Improving an antibody Fv against a DUF3168 domain-containing protein

The target is a DUF3168 domain-containing protein, and the sequence shown may be one domain of a longer chain. The binder is an antibody Fv, with a heavy-chain and a light-chain variable domain. Residues are counted sequentially along each chain as shown, not by an antibody numbering scheme.

Target sequence: MDVIGLAAEALKPISDEGTIVQQGWYDESLKRLHVTLWKLRDTEDAHSDDECEIEAASIQVNIWSRSDQQTLVKRIKRLMKKNGFLFQEGNDQTETDTGIFINAMRFLILKEAEETEE

The site is a face of β-strands with loops at its edge. It mixes greasy side chains (Trp38, Ile54, Trp64, Leu108, Leu110) with acidic ones (Asp42, Glu44, Glu53, Glu89, Glu95), and Arg106 adds a positive charge. The structures and the outcomes below are all computed estimates, and only experiments could confirm them.

Each round makes one or more substitutions in the reference, meaning the best design so far. The first reference is the starting design.

Starting design: VH: EVQLQQSGPELVKPGASVKMSCKASGYTFTRYFMHWVKQKPGQGLEWIGYIFPRDGNTKYNEKFKGKATLTSDKSSSTAYMELSSLTSEDSAVYYCARDPSFDYWGQGTLVTVSA VL: DIVMTQSPATLSVTPGDRVSLSCRASQSVRAAVHWYRQKSHESPRLLIKYAKKLQSGIPSRFSGSGSGSDFTLSINSVEPEDVGVYYCQNVYNSPYTFGSGTKLEIK

This is the structural model for those sequences.
């Protein structure tokens, strides 16, 4: 599962409007509001004995800004939900050591593996 | 080998505070959330909250807001939980556990609140 | 908050029995449920993740099923080492609540 690609697709409406959406973490060189997509690693091993497996991936979506972003937070939540992401939690806006504000949101996506028919 | 090593047992008086630790090894500490879980003697498991060591971001179960404070130190790969204004209801074993699958747990820190 | 309801509270069995432990969520959690066994004086151990994925190192006698709000952990031939308390957990969204547990005993 390409969770970064799926999230970027979900957020295409805001990126089409000029909001920077990119994989990674805070990018100091941009010097403007941007959204980052960060895959949360899961050290999964071996498979279940079931015939139908669940693919699961977690992603953190951060807004990096210098102002309140509640409107963008709500819009990101709606876009992600519309595209099959489950909102797990969001945190109140926080400030980094460098004076940049973060709105962090965590999403989960679950997809069943395709059944083998052939 | 992934390990979560928790600090030793604490015997404390009501009204005091206690700070316990969870030292991680065998993986990249800043890539995983760390959760904390409470278990009172003979009872079930209760989720307290998490911290993401990469940015220090936290989330708390509403029940534990004002009671628990989660922090971490990236340089020592250690997560901390401080419990304040202790009462007998805080006597429990406290576990740290690694997100997202909760595949690794610390051995637990016993806190006993006694006059 | 999502409430996870486990039944039965206690299950007494004979080695070799096939057993099923129930976990019901108060709303749909899709497949976002983990299962744990906690032996006396130990930390919980992950058995099944996301309802049906067997964790590495867990014997194949353990299996999980269910989706939505009803979940089952099965042990197809109970062994004496399986004594302990079994918990399900909501991992759909926070708070990541646990069930009250099912205690498995050997007669």
């Amino acid at each position: 599962m390409d969770v970064i690609g799926l999230a970027a697709e979900a957020l295409k409406p805001i990126s089409d409007e000029g909001t920077i959406v990119q994989q990674g973490w805070y990018d100091e060189s941009l010097k403007r509001l941007h959204v980052t997509l960060w895959k949360l690693r899961d050290t999964e091993d071996a498979h279940s004995d079931d015939e139908c497996e669940i693919e699961a991936a977690s992603i953190q979506v951060n807004i990096w800004s210098r102002s309140d972003q509640q409107t963008l937070v709500k819009r990101i939540k709606r876009l992600m939900k519309k595209n099959g992401f489950l909102f797990q939690e969001g945190n109140d806006q926080t400030e980094t050591d460098t004076g940049i504000f973060i709105n962090a949101m965590r999403f989960l996506i679950l997809k069943e593996a395709e059944e083998t028919e052939e | 080998e992934v390990q979560l090593q928790q600090s030793g047992p604490e015997l404390v008086k009501p009204g005091a505070s206690v700070k316990m630790s969870c030292k991680a090894s065998g993986y990249t500490f800043t890539r995983y959330f760390m959760h904390w879980v409470k278990q009172k003697p003979g009872q079930g498991l209760e989720w307290i909250g998490y911290i993401f060591p990469r940015d220090g971001n936290t989330k708390y179960n509403e029940k534990f807001k004002g009671k628990a404070t989660l922090t971490s130190d990236k340089s020592s790969s250690t997560a901390y939980m401080e419990l304040s204004s202790l009462t007998s209801e805080d006597s429990a074993v406290y576990y740290c556990a690694r997100d997202p699958s909760f595949d690794y747990w610390g051995q637990g820190t016993l806190v006993t609140v006694s006059a | 908050d999502i409430v996870m309801t486990q039944s039965p509270a206690t299950l007494s069995v004979t080695p070799g029995d096939r057993v099923s432990l129930s976990c019901r969520a108060s709303q749909s959690v899709r497949a976002a449920v983990h299962w744990y066994r906690q032996k006396s004086h130990e930390s919980p151990r992950l058995l099944i993740k996301y309802a049906k994925k067997l964790q590495s190192g867990i014997p194949s006698r353990f299996s999980g099923s269910g989706s939505g709000s009803d979940f089952t952990l099965s042990i197809n031939s109970v062994e004496p080492e399986d004594v302990g308390v079994y918990y399900c957990q909501n991992v759909y969204n926070s708070p990541y609540t646990f069930g009250s547990g099912t205690k498995l005993e050997i007669k």

Round 1. Q: In CDR-H3, heavy-chain Pro100 becomes tyrosine (P100Y). What does the larger aromatic ring do? A: P100Y is predicted to be strongly deleterious, so the reference stays. Pro100 sits against target Arg41 and Asp42. The model cannot place the variant reliably, so its new contacts are unknown. A likely reason is size: tyrosine needs much more room than the compact proline.

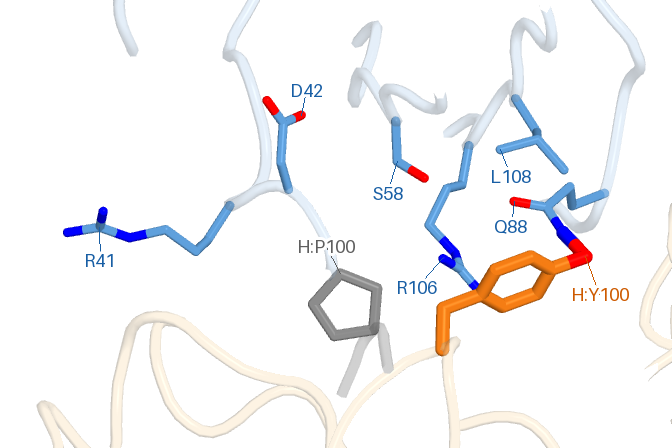
Heavy-chain P100Y, old side chain gray and new one orange, with target residues Arg41, Asp42, Ser58, Gln88, Arg106 and Leu108 in blue. Here and below, any dashes link polar atoms that lie close in one sampled model; some don't hold up in repeat predictions, and the text doesn't count them.

Round 2. Q: Three substitutions arrive together: heavy-chain T58P in CDR-H2, light-chain Y50R in CDR-L2 and light-chain Y96F in CDR-L3. How does the set fare? A: It underperforms in silico by a wide margin, and the reference is kept. Thr58 only grazes target Asn91, but Tyr50 rests on Ala56 and Leu110, and Tyr96 hydrogen-bonds to Glu89. No dependable placement exists for the variant. Putting a charged arginine beside Ala56 and Leu110 may be part of the problem, though the three effects cannot be separated.

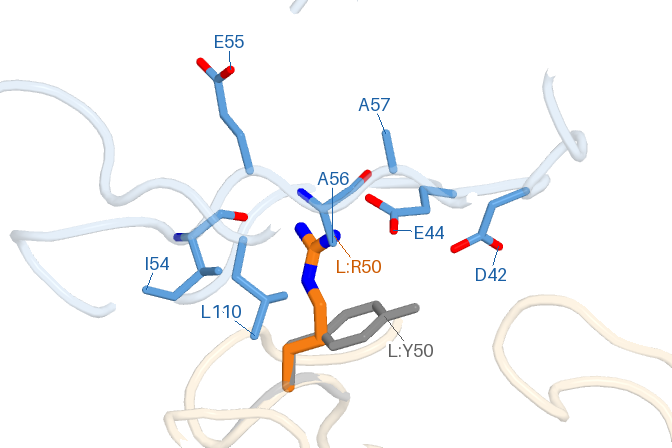
Light-chain Y50R, laid onto the earlier design's pose, near target residues Asp42, Glu44, Ile54, Glu55, Ala56, Ala57 and Leu110.

Round 3. Q: Two light-chain substitutions are made, A32R in CDR-L1 and Y96V in CDR-L3. Do they help or hurt? A: Together they are expected to hurt badly, and the reference is unchanged. Ala32 lightly touches target Leu108 and Leu110, while Tyr96 bonds to and stacks against Glu89. The variant's pose is too uncertain to read. Valine cannot make tyrosine's side-chain hydrogen bond, which may contribute, but the pair does not show which change matters more.

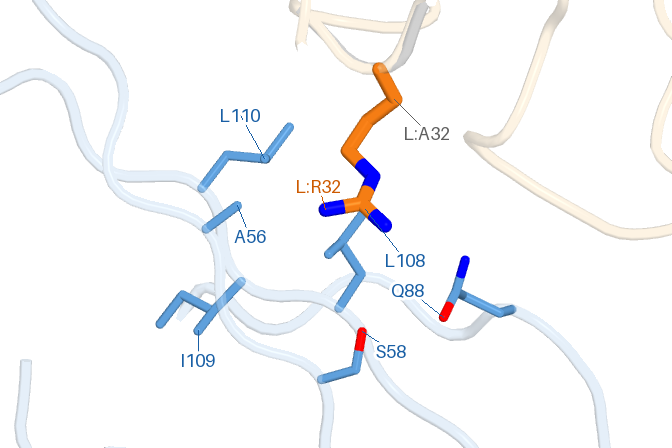
Light-chain A32R, laid onto the earlier design's pose, near target residues Ala56, Ser58, Gln88, Leu108, Ile109 and Leu110.

Round 4. Q: Two lysines lose their charge: heavy-chain K59T in CDR-H2 and light-chain K49N in the framework. What follows? A: The pair is predicted to be neutral, and the reference is not replaced. Lys59 hydrogen-bonds to the backbone of target Gly90, whereas Thr59 bonds to Asn91 instead. Residue 49 has only marginal contacts either way. Heavy-chain Arg98 and Ser101 lose hydrogen bonds to Thr43 and Asp42, but Asp103 no longer crowds the like-charged Asp42. These shifts may roughly cancel.

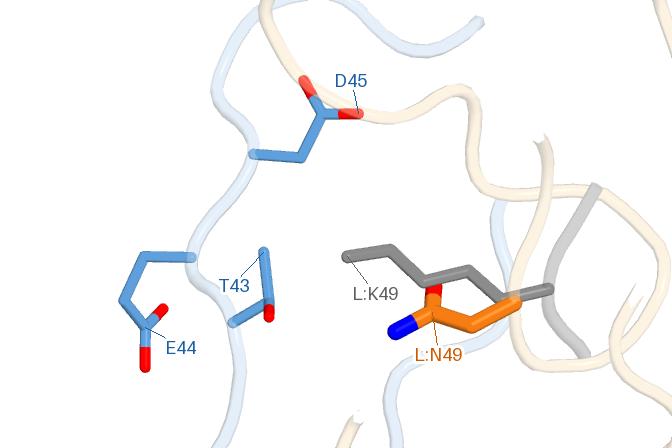
Light-chain K49N near target residues Thr43, Glu44 and Asp45.

Round 5. Q: In CDR-L2, light-chain Lys53 becomes aspartate (K53D). What does reversing the charge do? A: K53D is expected to reduce affinity greatly, so the reference stands. Lys53 makes only a slight contact with target Ile54, and the replacement has no reliable pose. The probable reason is charge: Ile54 lies between Glu53 and Glu55, a poor neighborhood for another acid.

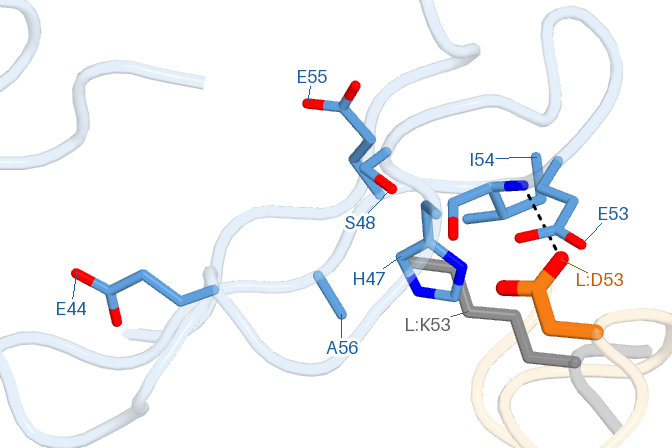
Light-chain K53D near target residues Glu44, His47, Ser48, Glu53, Ile54, Glu55 and Ala56.

Round 6. Q: Heavy-chain S101R in CDR-H3 is paired with light-chain S56G in CDR-L2. What is the result? A: The pair underperforms in silico, clearly but not drastically, and the reference remains. Ser101 hydrogen-bonds to target Asp42; Arg101 lies against Asp42, with no salt bridge modelled. Residue 56 has no lasting target contact before or after. Heavy-chain Arg54 also comes away from Trp38. Arginine's bulk may outweigh its favorable charge, although S56G cannot be ruled out as a contributor.

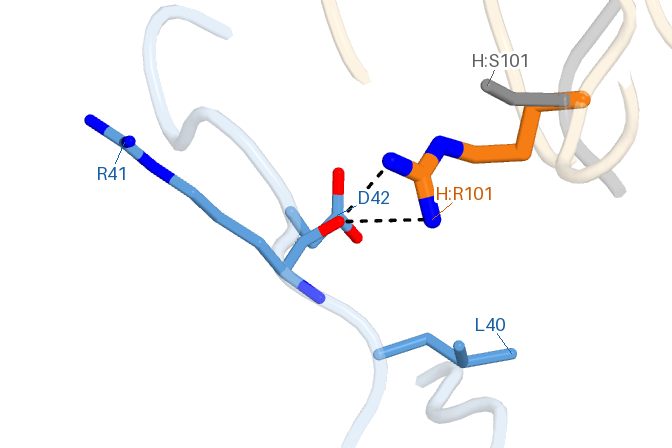
Heavy-chain S101R, with the old binder laid onto the new pose, near target residues Leu40, Arg41 and Asp42.

Round 7. Q: In CDR-H2, heavy-chain Asp55 becomes asparagine (D55N), nearly the same shape without the charge. Does that matter? A: D55N is predicted to be beneficial, and it becomes the new reference. Asp55 lies against target Trp25; Asn55 hydrogen-bonds to Asn91 and contacts Gln93. A neutral amide plausibly suits these polar partners better than an acid does, with Asp92 sitting between them in the sequence. Nearby CDR-H1 contacts also rearrange, with some gained and some lost.

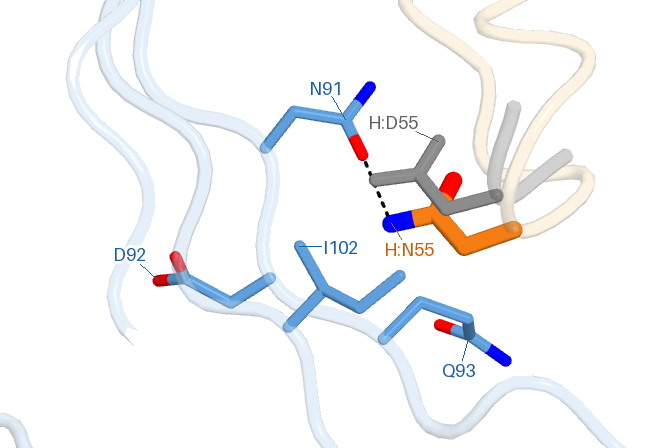
Heavy-chain D55N, with the old binder laid onto the new pose, near target residues Asn91, Asp92, Gln93 and Ile102.

Round 8. Q: Heavy-chain F33Y in CDR-H1 adds a hydroxyl, and heavy-chain D103A in CDR-H3 removes an acid. What do they do together? A: The pair outperforms the reference in silico and replaces it. Phe33 packs against target Glu89 and Arg106; Tyr33 keeps Arg106 and adds hydrogen bonds to Gln60 and Asn91. Asp103 bonds to Thr43 but faces the like-charged Asp42, and Ala103 gives up both. Heavy-chain Arg98 gains a salt bridge with Glu44, while light-chain Lys52 loses one with Glu53. Added polarity at 33 and less repulsion at 103 are both plausible reasons, and the round cannot divide the credit.

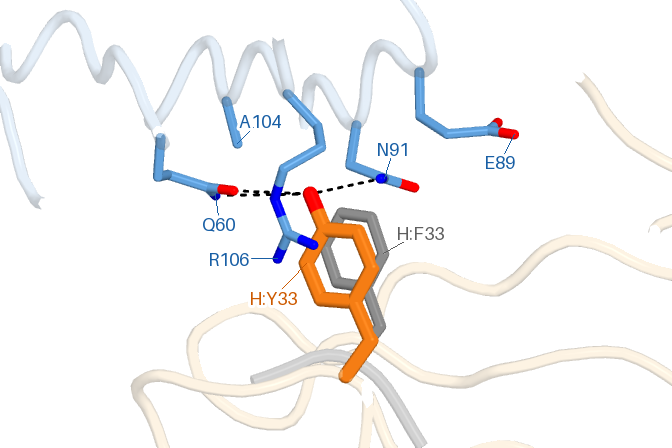
Heavy-chain F33Y near target residues Gln60, Glu89, Asn91, Ala104 and Arg106.

Round 9. Q: Three charged residues change at once: heavy-chain R54L in CDR-H2, light-chain R30D in CDR-L1 and light-chain K53M in CDR-L2. Can the interface spare them? A: The set is expected to enhance affinity, and it becomes the reference. Arg54 has a salt bridge with target Glu95; Leu54 gives that up and nestles among Trp25, Trp64 and Ile102. Arg30 bonds to the backbone of Leu110, while Asp30 merely lies against that residue. Met53 reaches Cys52 and Ile54, where Lys53 made little contact. Greasy side chains meeting greasy neighbors may explain the gain, but no single substitution can claim it.

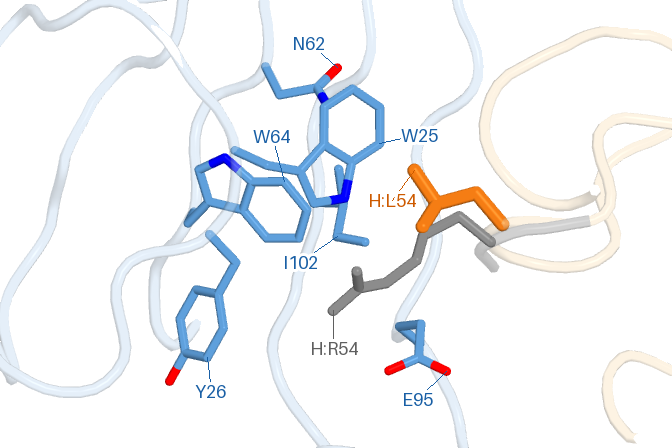
Heavy-chain R54L near target residues Trp25, Tyr26, Asn62, Trp64, Glu95 and Ile102.

Round 10. Q: Two tyrosines are altered, heavy-chain Y27F in CDR-H1 and light-chain Y92S in CDR-L3. How much do they matter? A: The pair is predicted to be neutral, and the reference is retained. Tyr27 barely meets target Glu44, and Phe27 has no steady contact. Tyr92 covers Leu86 and makes a backbone hydrogen bond to Gln88; Ser92 keeps only faint contacts. New hydrogen bonds from heavy-chain residues 55 and 57 to Gln93, and from Lys59 to the Gly90 backbone, may compensate.

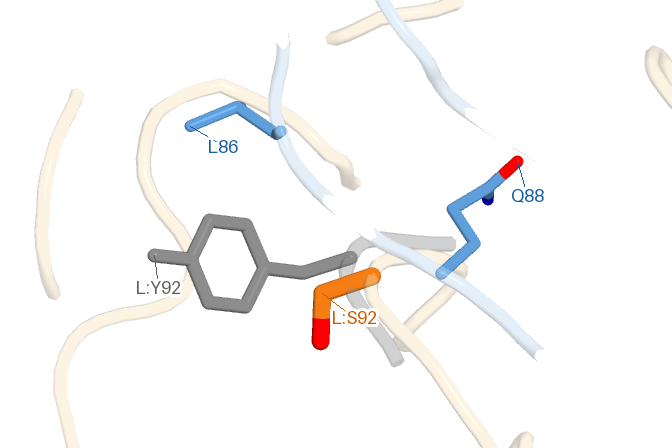
Light-chain Y92S near target residues Leu86 and Gln88.

Round 11. Q: In CDR-H2, heavy-chain Tyr50 becomes tryptophan (Y50W). Is a bigger aromatic an improvement? A: Y50W is predicted to be deleterious, and the reference holds. Tyr50 hydrogen-bonds to target Glu89 and Asn91. Trp50 keeps the bond to Glu89 but only packs against Asn91. Tyr33 also loses its packing on Asn91 and Arg106. The larger side chain probably disturbs its neighbors.

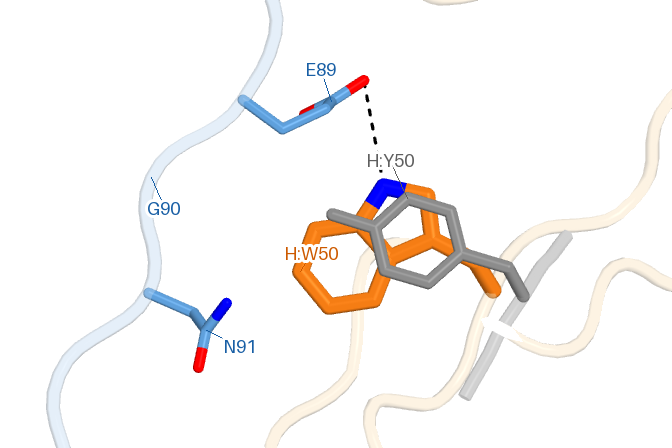
Heavy-chain Y50W near target residues Glu89, Gly90 and Asn91.

Round 12. Q: Heavy-chain F52L in CDR-H2, heavy-chain D99N in CDR-H3 and light-chain K49G in the framework are combined. What happens? A: The trio underperforms in silico by a large margin, leaving the reference in place. Phe52 packs on target Gln60, Asn91 and Ala104, Asp99 has a salt bridge with Arg106, and Lys49 has one with Asp42. Both salt bridges vanish, and the binder settles in a different pose. Losing two charge pairs is a reasonable explanation, but the blame cannot be assigned to one change.

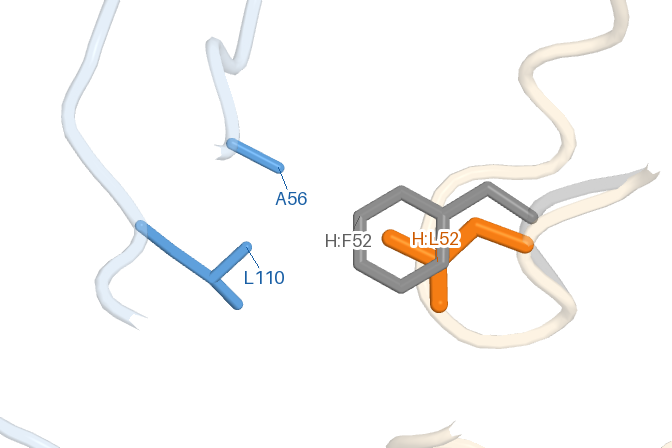
Heavy-chain F52L, with the old binder laid onto the new pose, near target residues Ala56 and Leu110.

Round 13. Q: Heavy-chain P100Y returns, now in the improved reference. Does the new setting change the answer? A: P100Y is again expected to hurt severely, and the reference is kept. Pro100 now touches target Leu40, Asp42 and Ser58, whereas Tyr100 moves to Gln88 and Glu89. Heavy-chain residues 33, 50 and 55 each lose a contact with Asn91. Tyrosine's size again seems the likeliest cause.

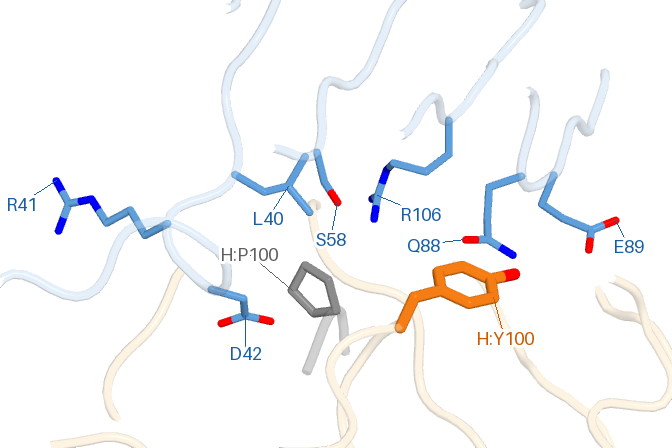
Heavy-chain P100Y near target residues Leu40, Arg41, Asp42, Ser58, Gln88, Glu89 and Arg106.

Round 14. Q: In CDR-L1, light-chain Ala32 becomes serine (A32S), a gain of one hydroxyl. Is so small a change noticed? A: A32S is predicted to be highly deleterious, so the reference does not move. Both residues graze target Leu108 and Leu110. Light-chain Asp30 loses its packing on Leu110, and Ser94 its hydrogen bond to Glu89. A polar group beside two leucines may be unwelcome, but these contacts do not fully explain so large a drop.

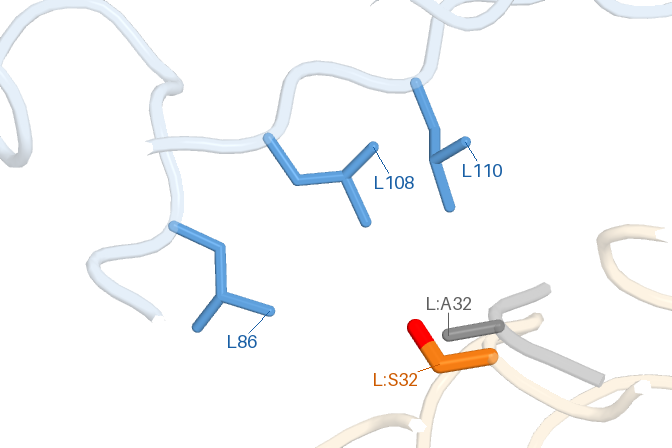
Light-chain A32S near target residues Leu86, Leu108 and Leu110.

Round 15. Q: In CDR-H3, heavy-chain Ala103 becomes tyrosine (A103Y). Does added surface pay off? A: A103Y is predicted to be neutral, and the reference carries on. Ala103 hardly reaches target Asp42 and Thr43; Tyr103 packs on Thr43, and heavy-chain Asn57 gains a hydrogen bond to Gln93. The contacts do not show why these additions bring no predicted gain.

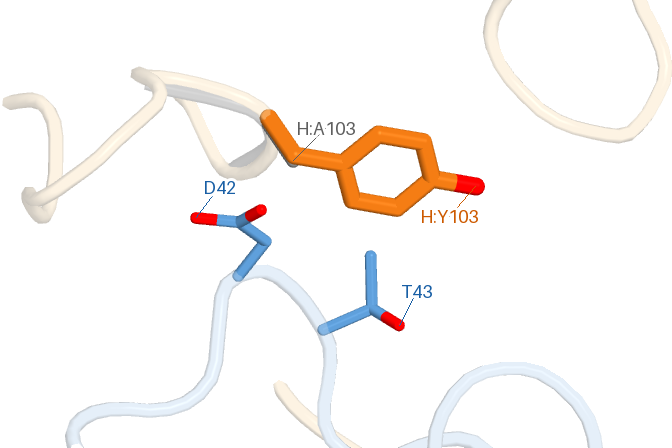
Heavy-chain A103Y near target residues Asp42 and Thr43.

Round 16. Q: In CDR-H2, heavy-chain Phe52 becomes tryptophan (F52W). How does the site take the wider ring system? A: F52W is expected to reduce affinity, and the reference is unchanged. Phe52 packs on target Gln60, Asn91 and Ala104. Trp52 drops Gln60 and gains Trp25 and Ile102, but Tyr33 and Asn55 lose hydrogen bonds involving Asn91. The extra bulk probably costs more than its new contacts return.

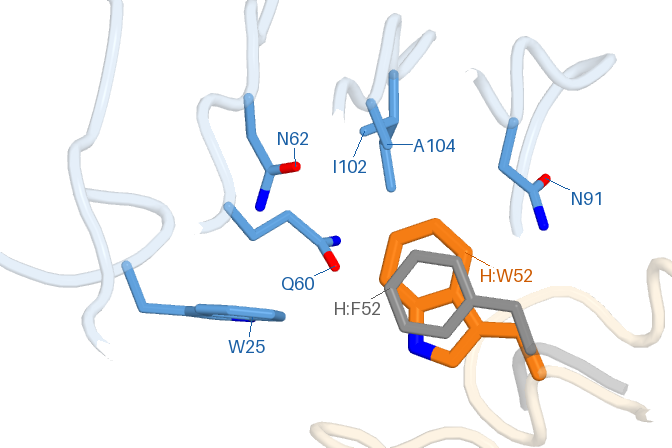
Heavy-chain F52W near target residues Trp25, Gln60, Asn62, Asn91, Ile102 and Ala104.

Round 17. Q: Three heavy-chain substitutions preserve charge: R31K in CDR-H1, with R98K and D99E in CDR-H3. Is charge alone enough? A: The set underperforms in silico by a wide margin, and the reference survives. Lys31 still packs on target Trp25 and Trp38, and Glu99 still pairs with Arg106. Lys98, however, loses the salt bridge with Glu44 and the bond to the Asp42 backbone. Side-chain size and shape seem to matter as well as charge, though the three changes are not separated.

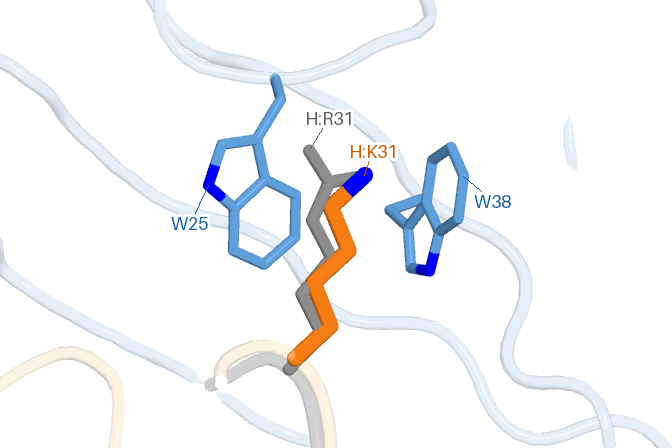
Heavy-chain R31K near target residues Trp25 and Trp38.

The overall best is the design from round 9. It carries heavy-chain F33Y, R54L, D55N and D103A with light-chain R30D and K53M, and is predicted to be far better than the starting design.

Final design: VH: EVQLQQSGPELVKPGASVKMSCKASGYTFTRYYMHWVKQKPGQGLEWIGYIFPLNGNTKYNEKFKGKATLTSDKSSSTAYMELSSLTSEDSAVYYCARDPSFAYWGQGTLVTVSA VL: DIVMTQSPATLSVTPGDRVSLSCRASQSVDAAVHWYRQKSHESPRLLIKYAKMLQSGIPSRFSGSGSGSDFTLSINSVEPEDVGVYYCQNVYNSPYTFGSGTKLEIK

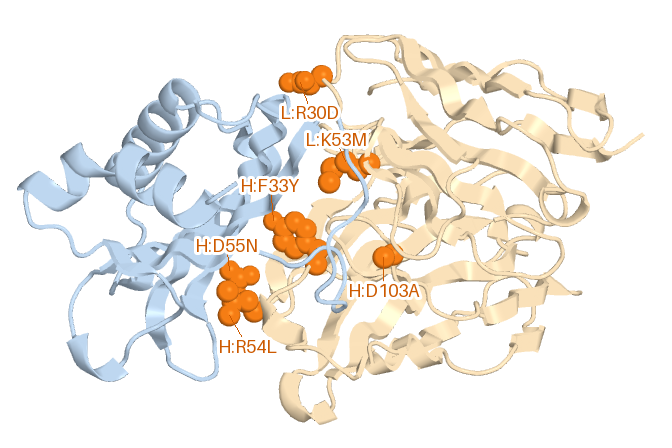
The whole final complex, with the target pale blue, the binder pale orange and the side chains that differ from the start shown as orange spheres.

What does this target want from a binder? The predictions favor a heavy-chain center built on aromatics of the right size and on polar groups. Tyr50 and Phe52 both do worse in silico as tryptophan, and leucine at 52 appears only in a failing trio. Asn55 is the clearest gain, since it was tested alone: a neutral amide beside target Asn91 and Gln93 is preferred to an acid. Tyr33 also bonds to Asn91, but its benefit was seen only together with D103A.

In CDR-H3, the models favor keeping compact Pro100, as tyrosine fared very poorly in two different references. Arg98 and Asp99 pair with target Glu44 and Arg106, and are best left alone, though they were changed only in combinations. Position 103 appears tolerant of alanine or tyrosine.

Greasy side chains look suitable at heavy-chain 54, near Trp25, Trp64 and Ile102, and at light-chain 53, near Cys52 and Ile54, with the caution that both arrived together with R30D. An acid at light-chain 53 is predicted to be very harmful. Light-chain position 32 calls for small, nonpolar alanine beside Leu108 and Leu110: serine alone fared badly, as did arginine alongside Y96V. Light-chain Tyr96, which bonds to Glu89, also seems worth keeping, although it was replaced only in failing combinations.

The things to avoid, then, are oversized rings at heavy-chain 50, 52 and 100, new acids near Glu53, and polar groups at light-chain 32.